# Reviewing a nanobody designed against bacterial translation initiation factor IF-3

The surface this nanobody covers on bacterial translation initiation factor IF-3 consists of one face of a helix, the neighbouring strands and the loops beside them. Acidic and polar side chains lie next to hydrophobic ones here.

Target sequence, possibly a single domain of the protein: MAQFTRVNYKIRVPQVRVLDSNGNMLGVMQTREAQHLADSRGLDLVEITPNAVPPVCKIMDYGKFKYEESIRAKQARKSQKVQKVKEIKFHPGTDTNDFNYKLNQIRDFIKDGCKVKLTLQYRGRENAHRELGEDVINRVLEELKDECFVEQAPKTLGRILGALIGPPRKNAPKPPRPPAPSKDDATGGGIRITVN

Starting nanobody: QVQLVESGGGLVQAGDSLRLACAASGITSRINVMGWFRQAPGKEREYIARIRTKDGDTYYADSVKGRYTISRDNAKNTAYLQMNSLKPEDTANYYCAAKRFYVTNNSSDFYDYWGQGTQVTVSS

Predicted starting complex, target first:
């Protein structure tokens, strides 16, 4: 809502609901009273919920807020460059050397923070033996079970078996003291709730 | 292509044991994992246990560890759930499920095939 935020004298409604800089409700008051209150605190009156009745405003340092939002947006754009998806193609008859080469490519992409789309296309007689392609994809998943996270379960659409894997989930939701052999990744309950 | 049929449910007393069976038919060579879920009235479906068909590797939910045992007869394509020391809170509809792919996530979204369920009722 960056470009259309009303601040101070641009707020023309007669009454507003006001929050202080800490988010505490100060109540409904005339817009002039809210402006005077913001001015007396050396702050701005900022309309945060224009569609509410009455609109909700917050008393805050708007210049500082805009500056901090600019910095966060710049940082977010930089981190987006790490979210690449690479594709690695397999065949039902992939031999051991080709399989190991591709497995190492997947590992490198995962280390670089990429997601990897695994794809396998059935051709000709292969379509009658779909279990062979499933075995190849299963072998990838078994080899990488401790090194990746399955983002999308393997599914067949037409003659293409596809799956999506990515970097392992971070330490935070590791089950407490996991049993040695099997790791069920946690459901992903977020610790950073303010980040959607 | 794969069909799962549960059996062995019924009414039992607290402290009793019960053995559920899940028979798989169709293209069973595609099954990599067999597992059990349950759903009590008014609650969400709960994962219980799974067994990997290739090597018999098992994993159990904490709620049933020590009381339930999952096993498989590969020749019959049948998985079993032995439930011991049953409690009234074990009352639920029990579902067999299977996946084509070994994925460590036990979410129901990763299971490809489902049975119709068999009711287990444990009276106090």
């Amino acid at each position: 809502m960056a470009q259309f935020t009303r601040v101070n004298y641009k707020i023309r409604v007669p009454q507003v609901r006001v929050l202080d800089s800490n988010g505490n409700m100060l109540g409904v008051m005339q817009t002039r009273e809210a402006q005077h209150l913001a001015d007396s605190r050396g702050l701005d009156l900022v309309e945060i919920t224009p569609n509410a009745v009455p609109p909700v405003c917050k008393i805050m340092d708007y210049g500082k807020f805009k500056y901090e939002e600019s910095i966060r947006a710049k940082q977010a754009r930089k981190s987006q460059k790490v979210q690449k998806v690479k594709e690695i193609k397999f065949h039902p008859g992939t031999d051991t050397n080709d399989f190991n080469y591709k497995l190492n490519q997947i590992r490198d992409f995962i280390k670089d923070g990429c997601k990897v789309k695994l794809t396998l296309q059935y051709r000709g007689r292969e379509n009658a033996h779909r279990e062979l392609g499933e075995d190849v994809i299963n072998r990838v998943l078994e080899e990488l079970k401790d090194e990746c996270f399955v983002e999308q379960a393997p599914k067949t659409l037409g003659r293409i078996l596809g799956a999506l894997i990515g970097p392992p989930r971070k330490n935070a939701p590791k089950p407490p003291r996991p049993p040695a052999p099997s790791k069920d990744d946690a459901t992903g309950g977020g610790i950073r709730i303010t980040v959607n | 292509q794969v069909q799962l049929v549960e059996s062995g449910g019924g009414l039992v007393q607290a402290g009793d044991s019960l053995r559920l069976a899940c028979a798989a038919s169709g293209i069973t060579s595609r099954i990599n994992v067999m597992g059990w879920f349950r759903q009590a009235p008014g609650k969400e479906r709960e994962y219980i246990a799974r067994i990997r068909t290739k090597d018999g590797d098992t994993y159990y939910a904490d709620s049933v560890k020590g009381r339930y045992t999952i096993s498989r007869d590969n020749a019959k394509n049948t998985a079993y759930l032995q439930m011991n020391s049953l409690k009234p809170e074990d009352t639920a509809n029990y579902y067999c499920a299977a996946k084509r792919f070994y994925v460590t996530n036990n979410s129901s979204d990763f299971y490809d095939y489902w049975g119709q369920g068999t009711q287990v009722t444990v009276s106090s």

Nothing here rests on a binding measurement: every structure and outcome is a computed prediction. Residues are numbered sequentially along each chain, without an antibody numbering scheme. Each round alters the running best and is compared with it.

At the start, the binder's CDR3 loop supplies most of the contacts, reaching from the target's helix at Glu134 and Asn138 across to its Val150 and Ala153. CDR1 and CDR2 add salt bridges to the helix.

## 1. F101Y

The binder's Phe101, in CDR3, nestles among the target's Glu134, Ile137, Asn138, Pro154 and Leu161. With tyrosine there, predicted affinity falls. The variant cannot be placed on the target with confidence, so its contacts are unknown. The added hydroxyl may be hard to accommodate in a snug, partly hydrophobic site.

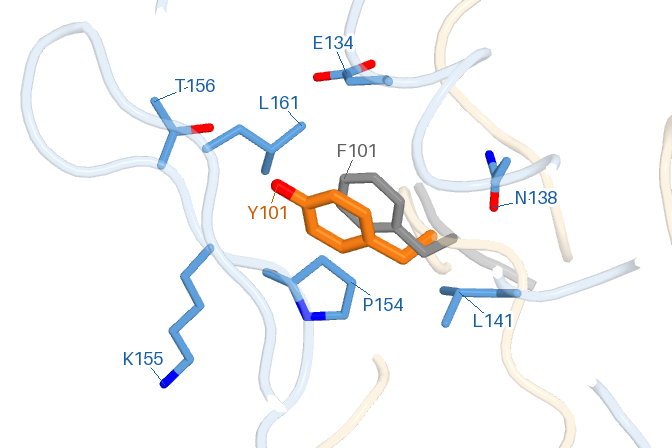
F101Y laid onto the earlier pose near target Glu134, Asn138, Leu141, Pro154 and Leu161, with the old side chain gray, the new one orange and target residues blue. In every panel, a dashed line is a polar contact in that particular model; the text follows the consensus of the predictions, so the two can differ.

## 2. N105Q

Asn105, further along the binder's CDR3, has no consistent partner on the target. The predicted effect of glutamine is positive, and this design becomes the running best. Gln105 lies against the target's Phe149 and Val150 and hydrogen-bonds to the Val150 backbone, while the binder's Phe101 gains contact with target Leu141. One extra methylene probably lets the amide reach the strand.

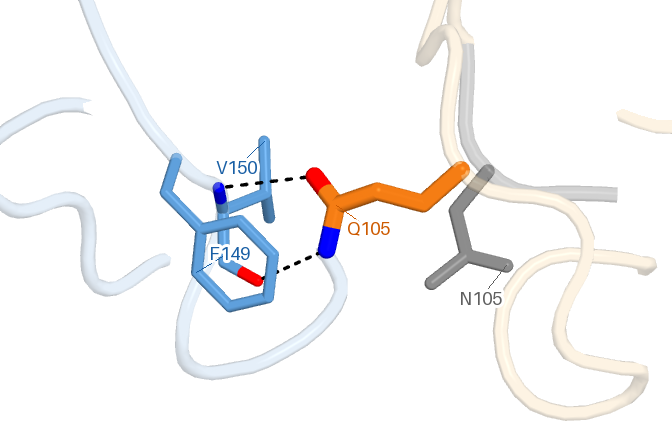
N105Q beside target Phe149 and Val150.

## 3. V103L

The binder's Val103, also in CDR3, rests on target Val150. Leucine underperforms in silico, so valine stays. Leu103 touches both Val150 and Leu141 of the target, and the pose shifts. The added contact does not explain the loss; perhaps leucine's shape fits this spot poorly.

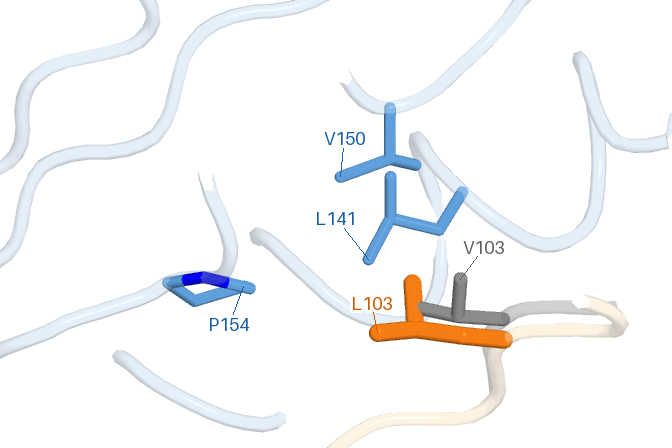
V103L with target Leu141, Val150 and Pro154.

## 4. R100N

Arg100 in the binder's CDR3 leans on target Glu134 and forms a salt bridge with it. The asparagine variant is expected to be a weaker binder and is set aside. In a shifted pose, Asn100 hydrogen-bonds to Glu134, and its backbone bonds to target Asn138. A short, neutral amide seems a poor substitute for a long, positive side chain beside this glutamate.

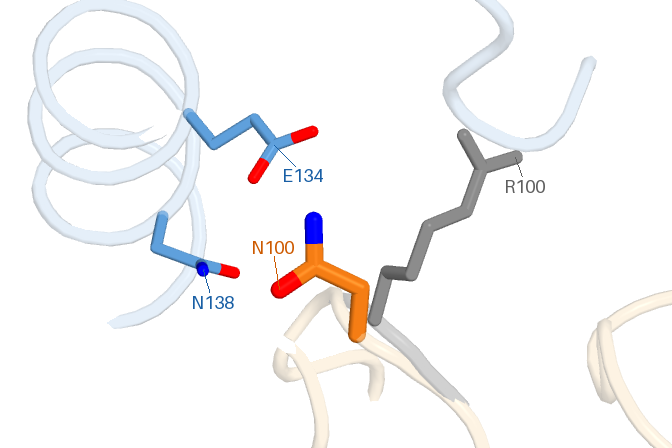
R100N near target Glu134 and Asn138, with the old binder laid onto the new pose.

## 5. F110V

The binder's CDR3 residue Phe110 covers the target's Val150 and Ala153. Valine is inferior by the score, and the running best is unchanged. No reliable pose emerges. Valine is hydrophobic too, but is likely too short to span the patch the ring covers.

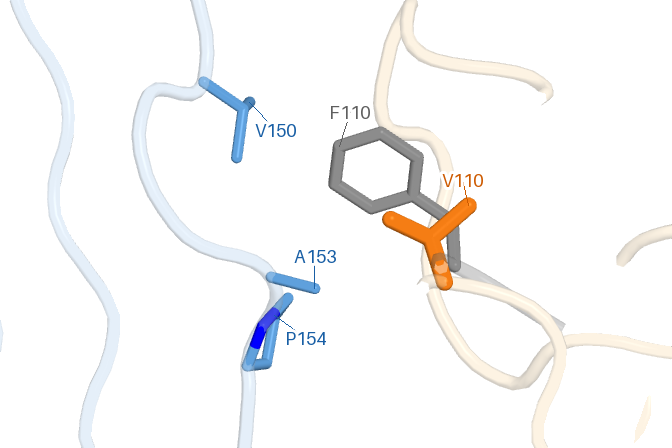
F110V laid onto the earlier pose near target Val150, Ala153 and Pro154.

## 6. Q105G

This change strips the side chain from the binder's Gln105, which contacts target Phe149 and Val150 and hydrogen-bonds to the latter's backbone. Predicted affinity falls sharply, so glutamine is kept. The model finds no convincing placement for the variant. Glycine presumably gives up the hold on the strand and may also loosen the loop.

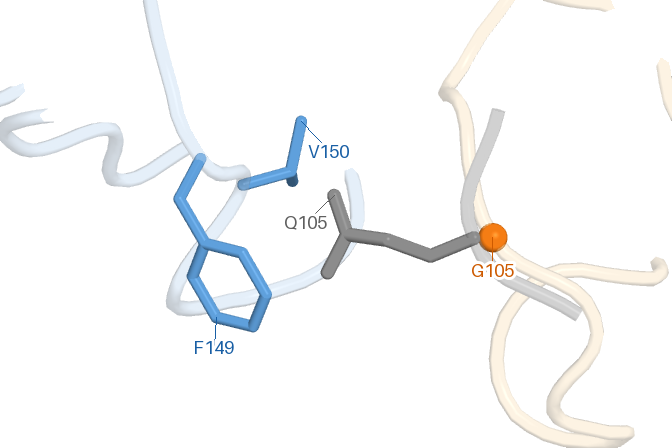
Q105G laid onto the earlier pose beside target Phe149 and Val150.

## 7. F101G

Glycine replaces the binder's Phe101, whose target neighbours are now Glu134, Ile137, Asn138, Leu141, Pro154 and Leu161. The predicted effect is strongly negative, and the change is dropped. Again the binding position is uncertain. Removing the ring probably empties the hydrophobic centre of the interface, a greater cost than that of adding a hydroxyl.

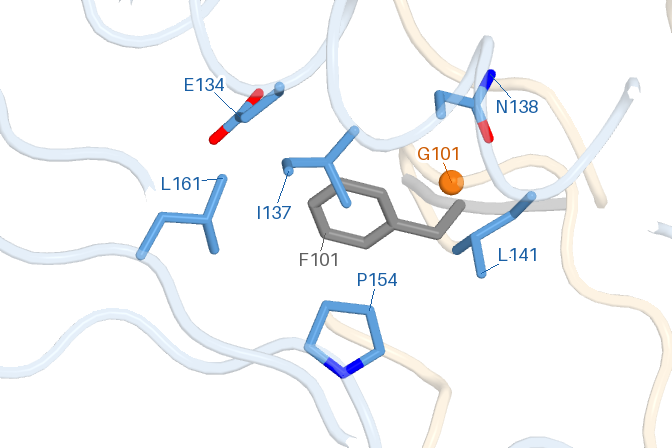
F101G laid onto the earlier pose among target Glu134, Ile137, Asn138, Leu141, Pro154 and Leu161.

## 8. R52E+Y102F

The binder's Arg52, in CDR2, pairs with target Glu142 but sits near the like charge of target Lys145. Its Tyr102, in CDR3, touches Lys145 and makes a backbone hydrogen bond to target Asn138. Together the changes leave predicted affinity about level, and neither is carried forward.

The pose shifts and Glu52 forms a salt bridge with Lys145, which also gains a bridge to binder Asp57 and contact with binder Thr104. Phe102 keeps the backbone bond and lies against Glu142 and Lys145. The binder appears to trade one charged partner for another, though the two changes cannot be judged separately.

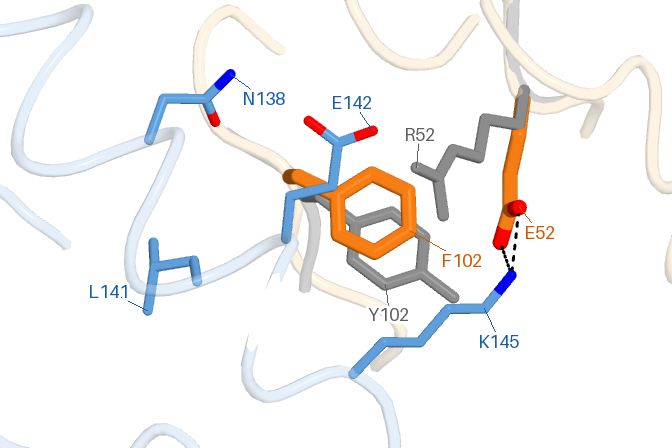
R52E+Y102F near target Asn138, Leu141, Glu142 and Lys145, with the old binder laid onto the new pose.

## 9. N32Q+N106D

Asn32 in the binder's CDR1 only grazes target Asn138, and Asn106 in CDR3 makes no lasting contact. The pair outperforms the running best in silico and takes its place. With a shift in pose, Gln32 settles against Asn138, while Asp106 still has no regular partner. Glutamine's longer reach is a plausible contributor, but aspartate could act through charge or loop shape, and neither is tested alone.

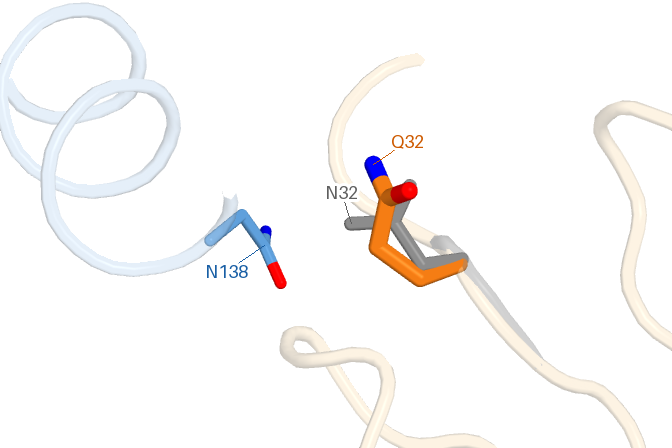
N32Q beside target Asn138, with the old binder laid onto the new pose.

## 10. R52Y+Q105L

These changes replace the binder's Arg52, bridged to target Glu142, and its Gln105, which holds target Phe149 and Val150. The result is expected to be a much weaker binder and is discarded. It has no dependable pose. Tyrosine cannot form the salt bridge and leucine's side chain cannot hydrogen-bond to the strand, so either loss, or both, could be responsible.

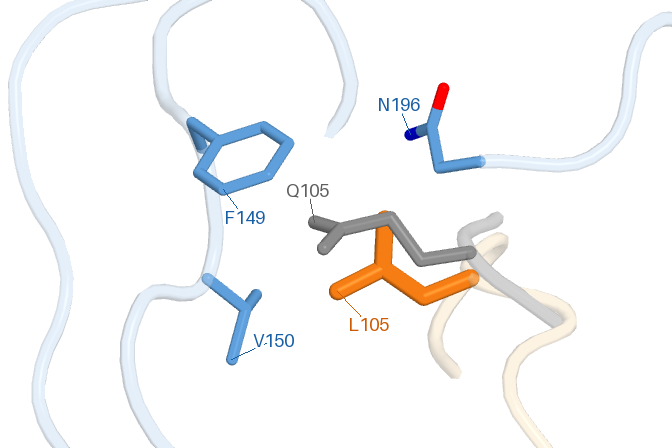
Q105L laid onto the earlier pose near target Phe149, Val150 and Asn196.

## 11. F101W

Tryptophan takes the place of the binder's Phe101, between the target's helix and its Pro154 and Leu161. The variant is inferior by the score, and phenylalanine remains. The binder adopts a different pose, in which Trp101 keeps the target contacts with Glu134, Ile137, Asn138, Pro154 and Leu161 but loses Leu141. Taken with tyrosine and glycine, this suggests a site that needs filling yet has little room beyond a plain phenyl ring.

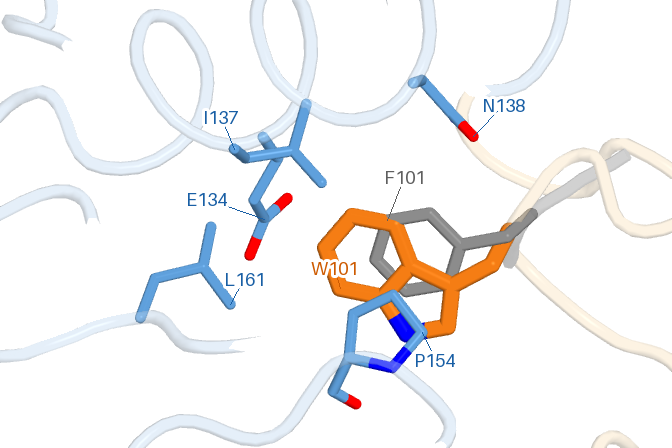
F101W among target Glu134, Ile137, Asn138, Pro154 and Leu161, with the old binder laid onto the new pose.

## 12. R52N+Q105G

The binder's Arg52, partner of target Glu142, becomes asparagine, and its Gln105, on target Phe149 and Val150, becomes glycine. This design underperforms by a wide margin in silico, leaving the running best in place. Its position on the target is unresolved. Q105G alone caused a large loss in round 6 and could account for this one, so little can be concluded about Asn52.

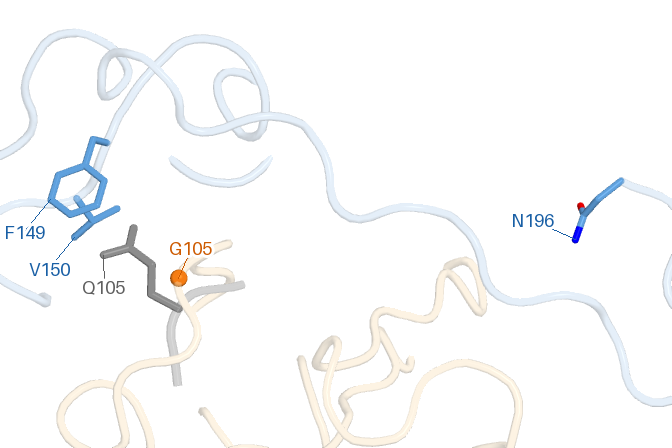
Q105G with target Phe149, Val150 and Asn196.

## 13. R30S

Arg30 in the binder's CDR1 makes a salt bridge with target Glu134. With serine, the predicted effect is roughly neutral, and arginine is retained. The pose shifts and Ser30 only brushes Glu134. This bridge seems dispensable, perhaps because the binder's Arg100 can pair with the same glutamate.

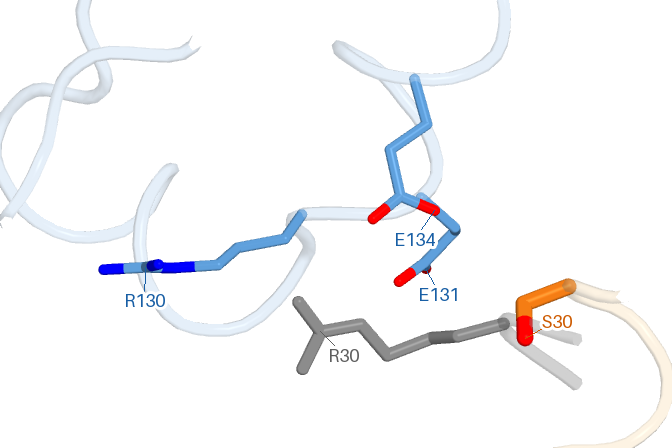
R30S near target Arg130, Glu131 and Glu134.

## 14. K54R

The binder's Lys54, in CDR2, makes only glancing contact with target Glu142. Predicted affinity falls with arginine, so the change is not kept. Arg54 does form a salt bridge with Glu142, in a shifted pose, and the contacts alone do not explain the loss. One possibility is that it competes with the binder's Arg52 for that glutamate.

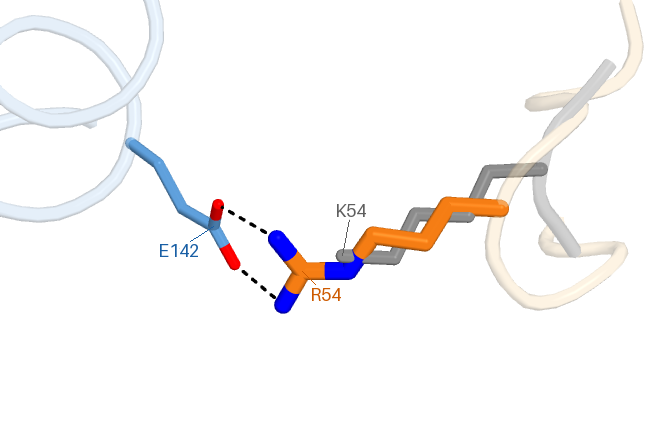
K54R beside target Glu142.

## 15. D112P

Asp112, late in the binder's CDR3, lightly touches target Pro154 and Lys155. The proline variant is far inferior by the score and is set aside. The binder sits differently, and Pro112 has no stable target contact. Such faint original contacts hardly account for so large a loss. More likely, proline's rigid ring and missing backbone NH distort the loop.

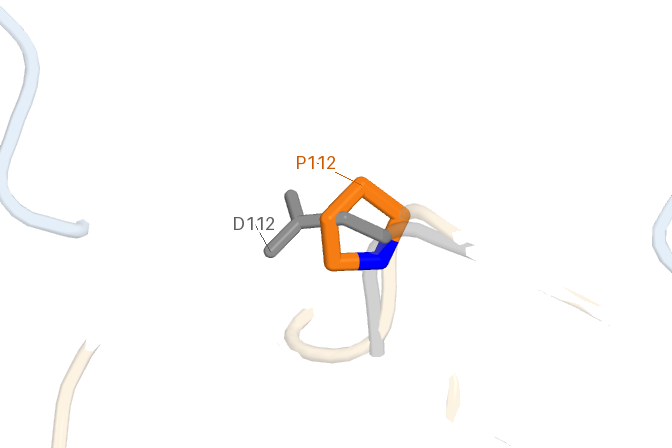
D112P with the old binder laid onto the new pose and no target residue close enough to be drawn.

## 16. V103I

Isoleucine replaces the binder's Val103, which sits against target Val150. Predicted affinity rises, and this becomes the running best. Ile103 touches target Leu141 as well as Val150. As the pose shifts, binder Arg30 gains contact with target Glu131, and binder Phe101 loses target Leu161.

Leucine reached the same two residues in round 3 and lost ground, so the contacts do not distinguish them. Isoleucine may fit better because it adds a carbon while keeping valine's branch next to the backbone, although the two are tested in different backgrounds.

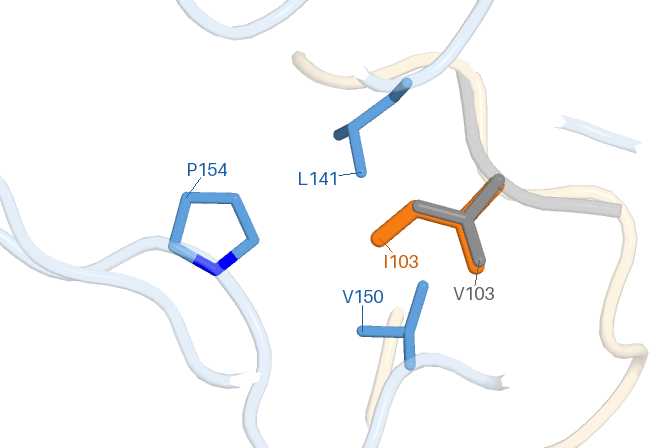
V103I near target Leu141, Val150 and Pro154, with the old binder laid onto the new pose.

## The resulting design and what the target favors

The best design overall carries N32Q+V103I+N105Q+N106D: QVQLVESGGGLVQAGDSLRLACAASGITSRIQVMGWFRQAPGKEREYIARIRTKDGDTYYADSVKGRYTISRDNAKNTAYLQMNSLKPEDTANYYCAAKRFYITQDSSDFYDYWGQGTQVTVSS

It is far superior to the start by the score, and its interface is predicted with moderate confidence.

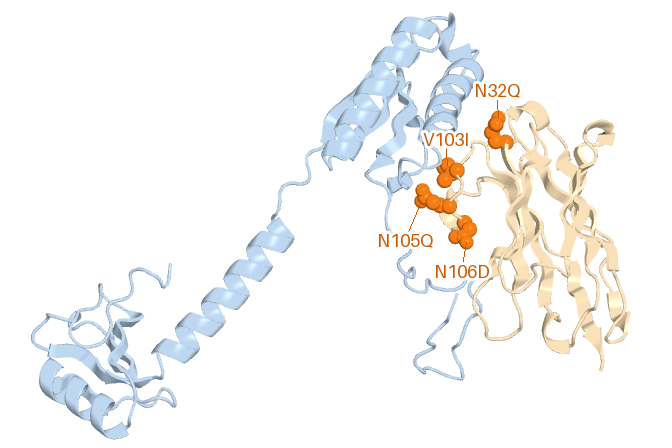
The whole final complex, with the target pale blue, the binder pale orange and side chains that differ from the start as orange spheres.

The predictions favor a closely fitted hydrophobic core in CDR3. Binder position 101 prefers phenylalanine against target Ile137, Leu141 and Pro154. Position 103 does best with isoleucine over Leu141 and Val150, and position 110 prefers phenylalanine to valine over Val150 and Ala153. Beside them, glutamine at 105 gives the reach and hydrogen bonding suited to the target's strand.

Along the helix, they favor arginine at binder position 100 facing target Glu134, while the backbones of 100 and 102 bond to Asn138. Gln32 and Asp106 are supported only as a pair. The outer charges look more negotiable: Arg30 can give way to serine, and Arg52 to glutamate when Y102F accompanies it.

The predictions argue against enlarging or removing the ring at 101, shrinking 110, and placing leucine at 103, glycine at 105 or proline at 112. They also disfavor arginine at 54, where an extra salt bridge comes with lower predicted affinity.